Biochemist: How does a small helical binder hold on to a surface where nonpolar side chains lie among acidic and basic ones? It has to cover the greasy groups without stranding a charge away from water. The target is a DUF3088 family protein from Alphaproteobacteria, possibly just one domain of it.

The target sequence is: MLETGQDILFLLTGAWGDGEGGPWLCADCCTMEGAIKVNPHWAEAVTLVRVDYARPRAEIVALLDADHQNAPTLILSPDTVAHIEPEAVVNGRRIYTDPKAICRQLAACYTGAQPK

The starting minibinder, 67 residues long, is: GPNFEAMSDEEVEEVAKEMVEEMSESELIHYILRKIQESRERGDSSKRLLEAVAIVMRVAAEAAAAQ

Predicted complex (target, then binder):
């Protein structure tokens, strides 16, 4: 069991349609779901929050801001060592949005299989 | 716990100052995420909640900077 202060991983859930048709899915989030299936211990090491497509994505905006509410997004706990250079620091929080970077960071911190 | 959606900005700020004295940032984040999830489960609009949460997170950032 992990203590308070886990990294937080936001993922889109479900499918959506828009003016360009659909239904659509988040390919990057599917990559993360697949990586978690391979590395099920990551689901215990981080706080997973699955959010709907529609903006505003309240949980993400609460921690970051309206300009940084993409998914997937990994937000590091202040205590976590960044082994992969974070994409940005938003509202004082180090973040990644690239699924390969997320997987490499999680593998470095918590062990596991990472993309080559 | 507090019903942020019913509170004025000043009331939210007062509660936030108390919260940052009693909670770590990590505890505060988990608390806020739970409040958002509970609001969604009730079917409530999250617009006022988002505004209130922004105040809480600003107070927390100011408290951290003052240390």
């Amino acid at each position: 069991m992990l203590e308070t202060g886990q990294d937080i991983l936001f993922l889109l859930t479900g499918a959506w349609g828009d003016g360009e048709g659909g239904p659509w899915l988040c390919a990057d989030c599917c990559t993360m779901e697949g990586a978690i299936k391979v590395n099920p211990h990551w689901a215990e090491a981080v706080t997973l929050v699955r959010v709907d497509y529609a903006r505003p994505r309240a949980e993400i905006v609460a921690l970051l801001d309206a300009d940084h509410q993409n998914a997937p997004t990994l937000i590091l706990s202040p205590d976590t060592v960044a082994h992969i250079e974070p994409e940005a620091v938003v509202n004082g929080r180090r973040i990644y949005t690239d699924p390969k970077a997320i997987c490499r960071q999680l593998a470095a911190c918590y062990t596991g299989a990472q993309p080559k | 716990g507090p019903n942020f959606e019913a509170m004025s900005d000043e009331e939210v700020e007062e509660v936030a100052k108390e919260m940052v004295e009693e909670m770590s940032e990590s505890e505060l984040i988990h608390y806020i995420l739970r409040k958002i999830q509970e609001s969604r489960e009730r079917g409530d609009s999250s617009k006022r909640l988002l505004e209130a949460v922004a105040i809480v997170m600003r107070v927390a950032a100011e408290a951290a900077a003052a240390q």

Structural biologist: None of these binders has been made or assayed, so every structure and effect on binding is a prediction. At the start, the binder's second helix runs along the target, with salt bridges from Glu25 to target Arg93 and from Arg40 to target Glu59. Between them, Ser26 and His30 make hydrogen bonds, while Ile29, Leu33 and Ile36 provide packing. Leu50 and Val53 join in from the third helix.

Biochemist: What does Glu25Asn do to the binder?

Structural biologist: It replaces the partner of target Arg93, and the modelled interaction gets much weaker. No reliable bound arrangement emerges. Asparagine is shorter and uncharged, so losing the salt bridge is the likely cause. The starting design remains the incumbent, the best so far and the basis for each mutant.

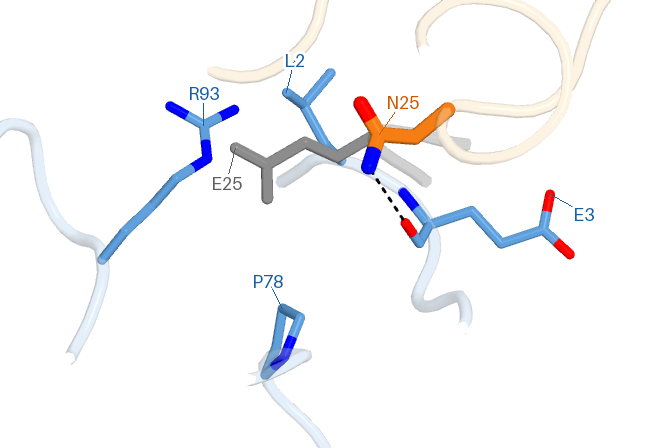
Glu25Asn, with the old side chain in gray, the new one in orange, and target Leu2, Glu3, Pro78 and Arg93 in blue. In every panel, a dashed line is a polar contact in that particular model; the description keeps to bonds found in a majority of the models.

Biochemist: How about Glu25Asp + Ile36Leu + Arg40Tyr + Ser46Ala?

Structural biologist: Glu25 and Arg40 form the salt bridges, Ile36 rests on target Ala58 and Glu59, and loop residue Ser46 has no regular partner. The predicted interaction is far weaker, with no dependable pose. Shortening one charged side chain and removing the other's charge could explain it, but the mutations cannot be separated.

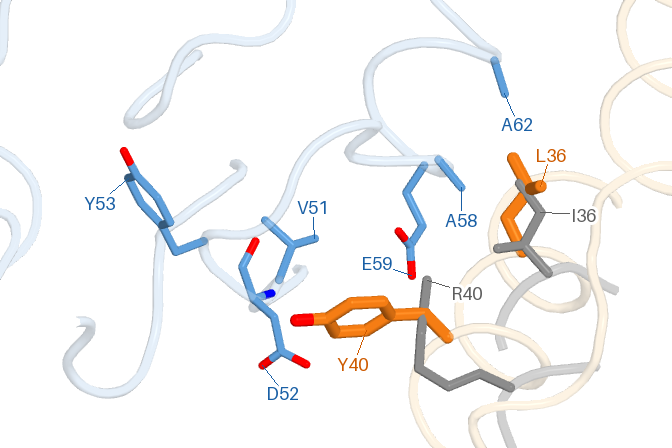
Arg40Tyr and Ile36Leu, overlaid on the incumbent's pose near target Asp52, Ala58, Glu59 and Ala62.

Biochemist: And Ser26Asp + Leu33Ser?

Structural biologist: Ser26 hydrogen-bonds to the backbone of target Gly5, and Leu33 lies against target Glu59. The modelled interaction weakens sharply, leaving the binder's placement uncertain. Aspartate may be a poor partner for that backbone, or serine may leave a polar hollow where leucine sits.

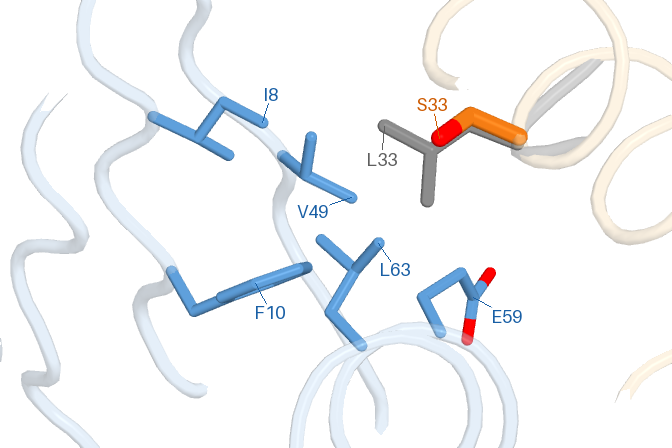
Leu33Ser, overlaid on the incumbent's pose among target Ile8, Phe10, Val49, Glu59 and Leu63.

Biochemist: What happens with Glu25Trp + Ile36Asn + Arg40Lys + Met57Tyr?

Structural biologist: That alters both salt bridges, the packing on target Ala58 and Glu59, and a third-helix methionine that grazes target Ala62 and Arg93. The computed interaction becomes much weaker, and no convincing complex forms. Tryptophan cannot supply the negative charge and asparagine offers less nonpolar surface, though any of the four could contribute.

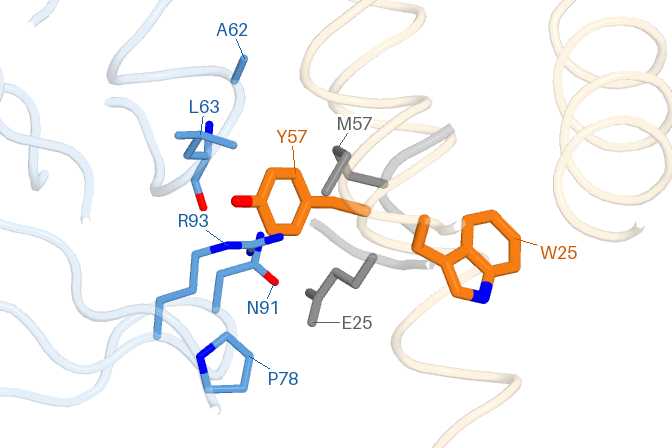
Met57Tyr and Glu25Trp, superimposed on the incumbent's pose beside target Ala62, Leu63, Pro78 and Arg93.

Biochemist: What about Leu33Ile alone?

Structural biologist: Leu33 leans on target Glu59, and with its isomer the modelled interaction is essentially unchanged. Ile33 meets target Val49 instead, apparently trading one packing contact for a comparable one. The incumbent keeps its leucine.

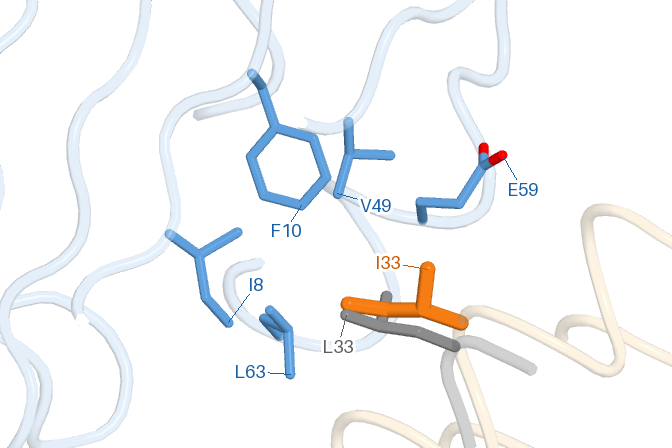
Leu33Ile with target Ile8, Phe10, Val49, Glu59 and Leu63.

Biochemist: What does Ala61Arg do?

Structural biologist: Ala61, on the third helix, has no lasting contact with the target. The modelled interaction gets stronger. Arg61 lies against Asn91 in a target loop, probably because its long side chain spans a gap that a methyl group cannot. This mutant becomes the incumbent.

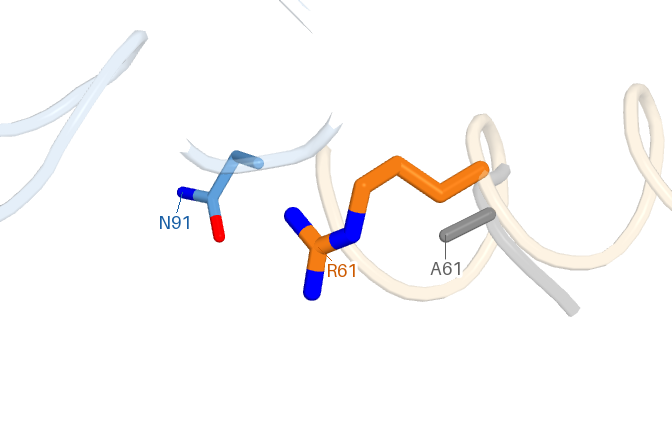
Ala61Arg beside target Asn91.

Biochemist: On that background, what of Glu27Ser + Ile36Lys?

Structural biologist: Glu27, in the second helix, has no steady partner, while Ile36 covers target Ala58 and Glu59. The predicted interaction is far weaker, without a trustworthy pose. Putting a charge at a packing position may cost too much in lost hydration, even beside a glutamate, but Glu27Ser could also matter.

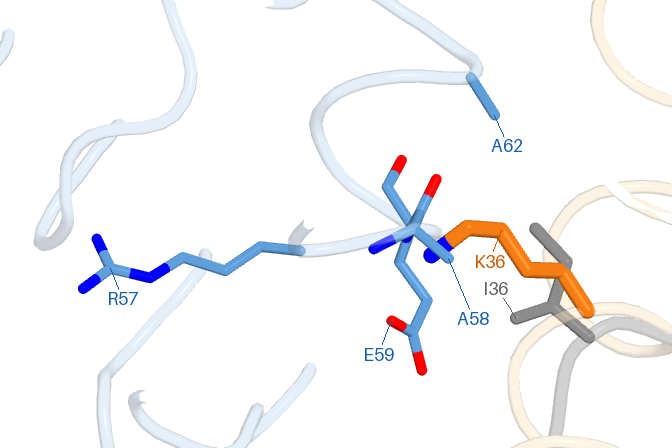
Ile36Lys, overlaid on the incumbent's pose near target Arg57, Ala58, Glu59 and Ala62.

Biochemist: And Ile36Phe?

Structural biologist: Replacing that same isoleucine over target Ala58 and Glu59 strengthens the modelled interaction. Phe36 keeps both contacts and reaches target Ala62. Binder Leu50 also picks up target Val61 and Ala62, while binder Val53 loses its packing on Ala62. The broad ring seems to cover this target helix better and shift how its neighbours sit. Phe36 is carried forward.

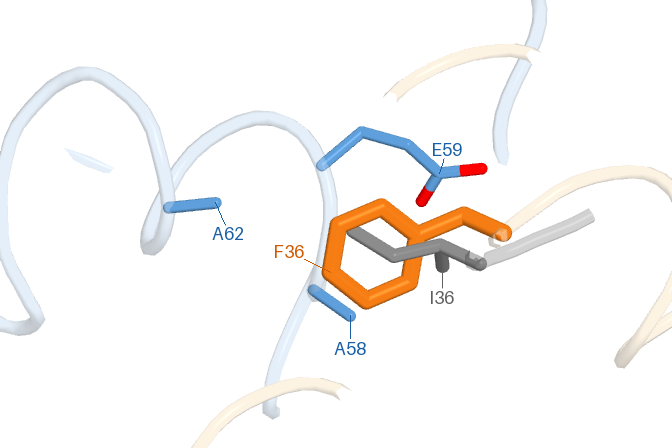
Ile36Phe with target Ala58, Glu59 and Ala62.

Biochemist: How does Ile29Gln fare?

Structural biologist: Ile29 sits against target Leu63. With glutamine, the computed interaction weakens greatly and no pose is well defined. An amide presumably makes a poor substitute where hydrocarbon meets hydrocarbon, since it gives up water without finding new hydrogen bonds.

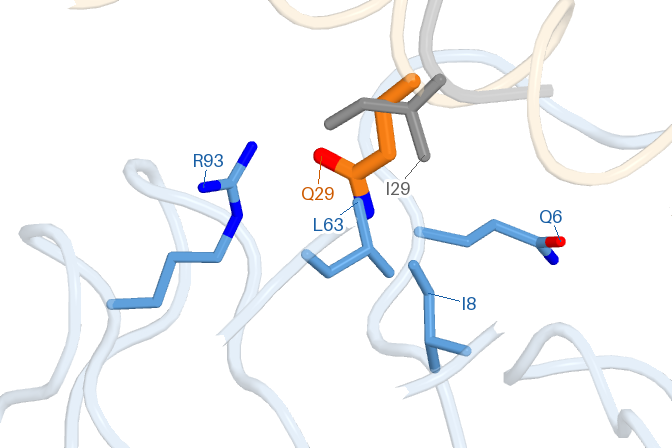
Ile29Gln among target Gln6, Ile8, Leu63 and Arg93.

Biochemist: What about Arg40Phe?

Structural biologist: Arg40 pairs with target Glu59. The modelled interaction gets much weaker, and the binder has no clear placement. Because this mutation stands alone, it suggests that an aromatic ring cannot make up for the charge pairing here.

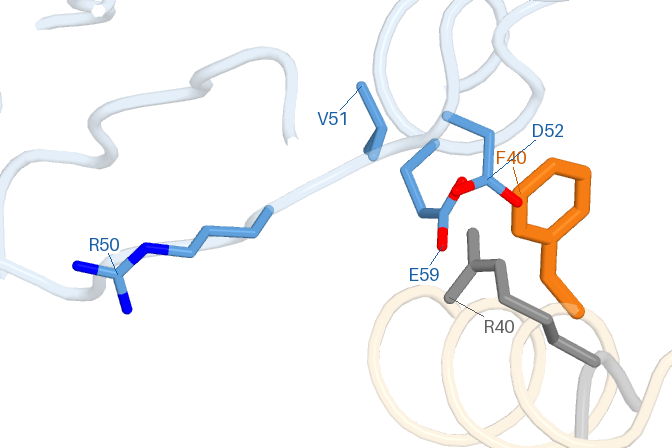
Arg40Phe, superimposed on the incumbent's pose near target Arg50, Val51, Asp52 and Glu59.

Biochemist: And Glu25Leu + Phe36Met?

Structural biologist: Glu25 bridges to target Arg93, and Phe36 spans target Ala58, Glu59 and Ala62. The result is a far weaker predicted interaction with no reliable geometry. Losing the carboxylate may be enough, as Glu25Asn suggests, so this says little about methionine itself.

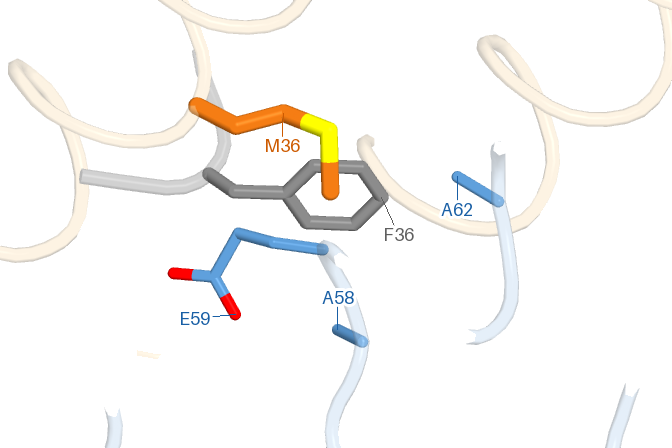
Phe36Met with target Ala58, Glu59 and Ala62.

Biochemist: What comes of Ser26Glu + Met57Gly?

Structural biologist: In the incumbent, Ser26 nestles against target Thr4, and Met57 brushes target Ala62 and Arg93. The modelled interaction weakens markedly, and the pose is unresolved. Glutamate may crowd the target loop, while glycine removes a side chain and tends to destabilize helices.

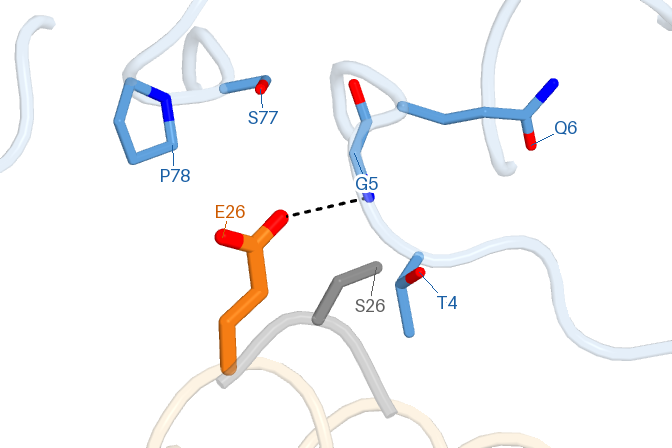
Ser26Glu near target Thr4, Gly5, Gln6, Ser77 and Pro78.

Biochemist: How about Glu25Lys + Gln37Glu + Arg40Ala + Val53Asp?

Structural biologist: Besides the two salt-bridging residues, that changes Gln37, which skims target Glu59, and Val53, which skims target Ala62. The computed interaction is much weaker, with no credible pose. Electrostatics offers a plausible reason: lysine would face target Arg93, and target Glu59 would lose its partner and gain an acidic neighbour. The individual effects are unknown.

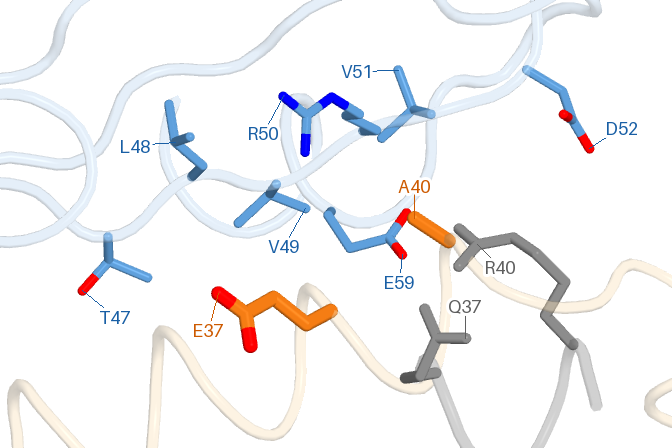
Arg40Ala and Gln37Glu, overlaid on the incumbent's pose near target Val49, Arg50, Asp52 and Glu59.

Biochemist: What does Tyr31Phe + Ala54Ile do?

Structural biologist: Neither Tyr31 in the second helix nor Ala54 in the third consistently touches the target. The modelled interaction gets stronger, and both mutations enter the incumbent. The new residues make no steady contact either, so the interface does not explain the gain. Better packing within the binder is one possibility.

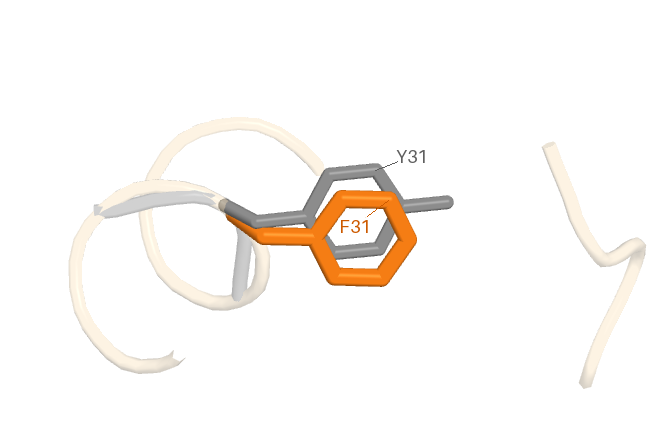
Tyr31Phe, with no target residue near enough to draw.

Biochemist: And Glu25Asp + Phe36Leu + Asp44Glu + Ile54Ala?

Structural biologist: Glu25 pairs with target Arg93 and Phe36 covers target Ala58, Glu59 and Ala62, whereas Ile54 and loop residue Asp44 lack regular partners. The predicted interaction becomes far weaker. Asp25 lies against target Leu2 and Glu3 without the salt bridge, and Leu36 keeps target Ala58 and Glu59 but misses Ala62. Binder Gln37 gains packing and a hydrogen bond with target Glu59, and Arg40 gains a bridge to target Asp52. These additions apparently cannot offset the shorter reach at 25 and 36, though reverting position 54 may also count.

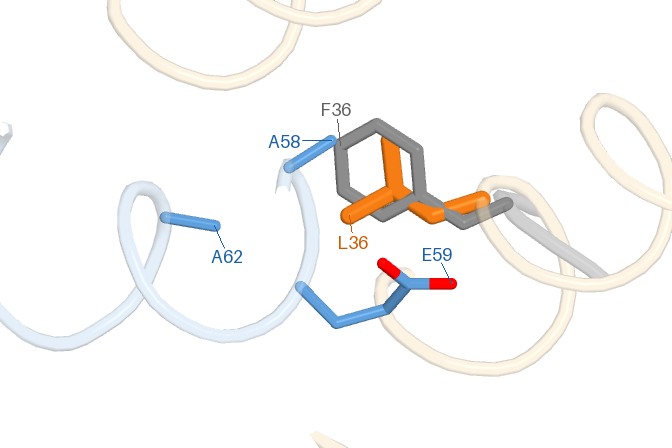
Phe36Leu with target Ala58, Glu59 and Ala62.

Biochemist: What about Ser39Thr?

Structural biologist: Ser39, in the second helix, has no persistent target contact. The modelled interaction gets much weaker. Thr39 has none either, and binder Leu33 gains packing on target Ile8, so the contacts leave this unexplained. Threonine's branched beta carbon may fit the helix poorly.

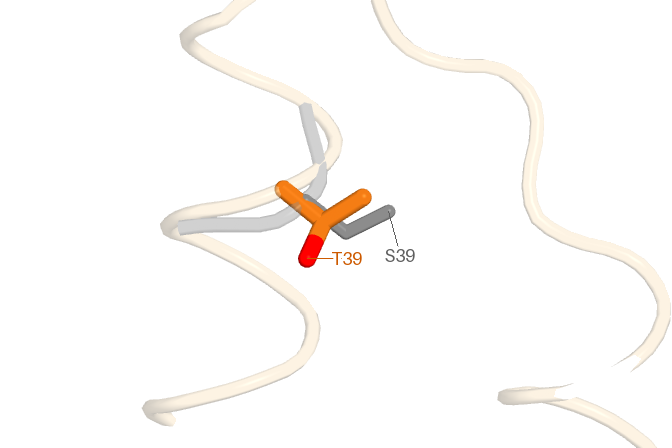
Ser39Thr, with the incumbent laid onto the mutant's pose and no target residue close enough to show.

Biochemist: How does Leu50Ile turn out?

Structural biologist: Leu50 touches target Pro56, Ala58, Val61 and Ala62. The swap greatly weakens the computed interaction. Ile50 retains target Pro56 and Ala58 but loses Val61 and Ala62. Moving the branch toward the backbone probably spoils the fit, even though size and greasiness hardly change.

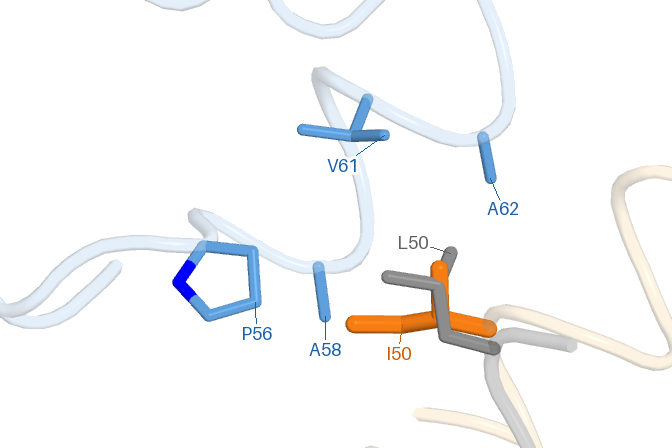
Leu50Ile with target Pro56, Ala58, Val61 and Ala62.

Biochemist: What happens with Asn3Asp + Ile32Val + Val53Ala + Val59Ile?

Structural biologist: Ile32 grazes target Ala62 and Leu63, and Val53 grazes target Ala62. Binder Asn3, in a loop, and Val59, in the third helix, have no stable contacts. The modelled interaction strengthens, and all four are kept. Of the new residues, only Ala53 even brushes the target, at Ala62. However, binder Met57 now settles on target Ala62 and Leu63, while Arg61 comes near the like charge of target Arg93. Trimming two side chains may let the third helix sit closer, but no single mutation can take the credit.

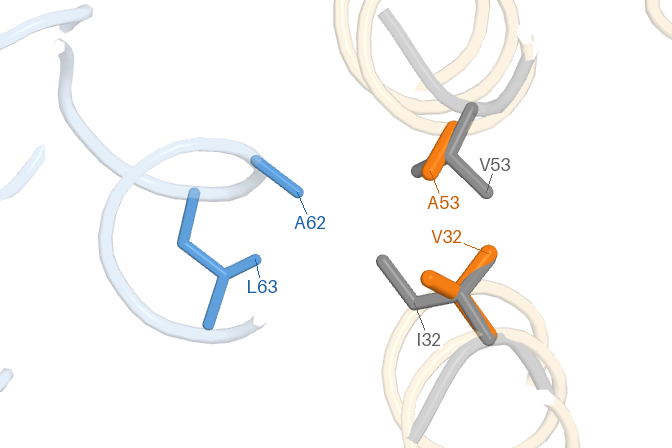
Val53Ala and Ile32Val beside target Ala62 and Leu63.

Biochemist: And Lys47Glu?

Structural biologist: Lys47, in the third helix, has no regular target partner. The predicted interaction stays about the same, and the incumbent stands. Glu47 also finds no partner, which may be why the charge reversal is tolerated. Elsewhere, Leu33 gains packing on target Ile8 and Met57 loses it on target Ala62.

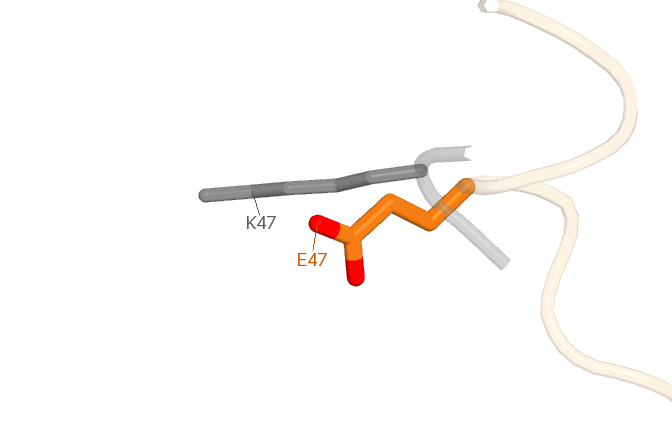
Lys47Glu, with no target residue within drawing range.

Biochemist: Which design is best overall?

Structural biologist: It carries Asn3Asp + Tyr31Phe + Ile32Val + Ile36Phe + Val53Ala + Ala54Ile + Val59Ile + Ala61Arg. Its modelled interaction is much stronger than the starting design's, and its interface is predicted with confidence.

Its sequence is: GPDFEAMSDEEVEEVAKEMVEEMSESELIHFVLRKFQESRERGDSSKRLLEAAIIVMRIAREAAAAQ

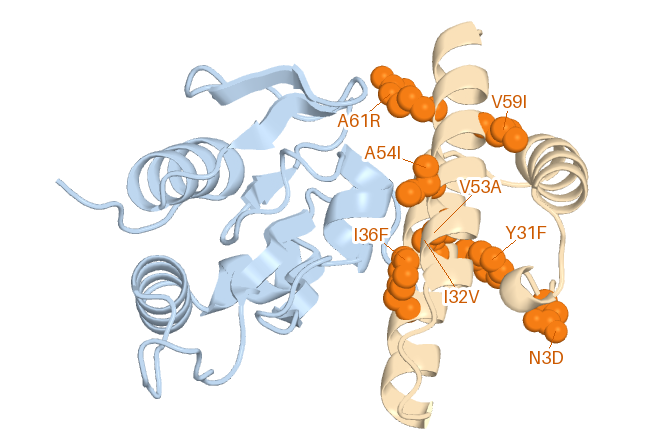
The whole final complex, with the target in pale blue, the binder in pale orange and side chains that differ from the start as orange spheres.

Biochemist: So what does this target want from a binder?

Structural biologist: The predictions favor nonpolar packing flanked by two salt bridges, Glu25 to target Arg93 and Arg40 to target Glu59. For the packing, they favor Ile29 on target Leu63, an aromatic Phe36 across target Ala58, Glu59 and Ala62, and leucine's particular shape at 50. Position 33 accepts leucine or isoleucine, and Met57 adds cover over target Ala62 and Leu63.

Around the edge, a small Ser26 hydrogen-bonds to the backbone of target Gly5, and His30 rests on target Glu3 and Thr47. A long Arg61 is favored too, ending up hydrogen-bonded to the backbone of target Gly92 despite the nearby positive charge of target Arg93.

The predictions argue against removing either salt bridge, making position 29 polar, or introducing beta branching at 39 or 50. They also disfavor acids at 26 and polar residues at 33 or 36, although that evidence comes only from combined mutations.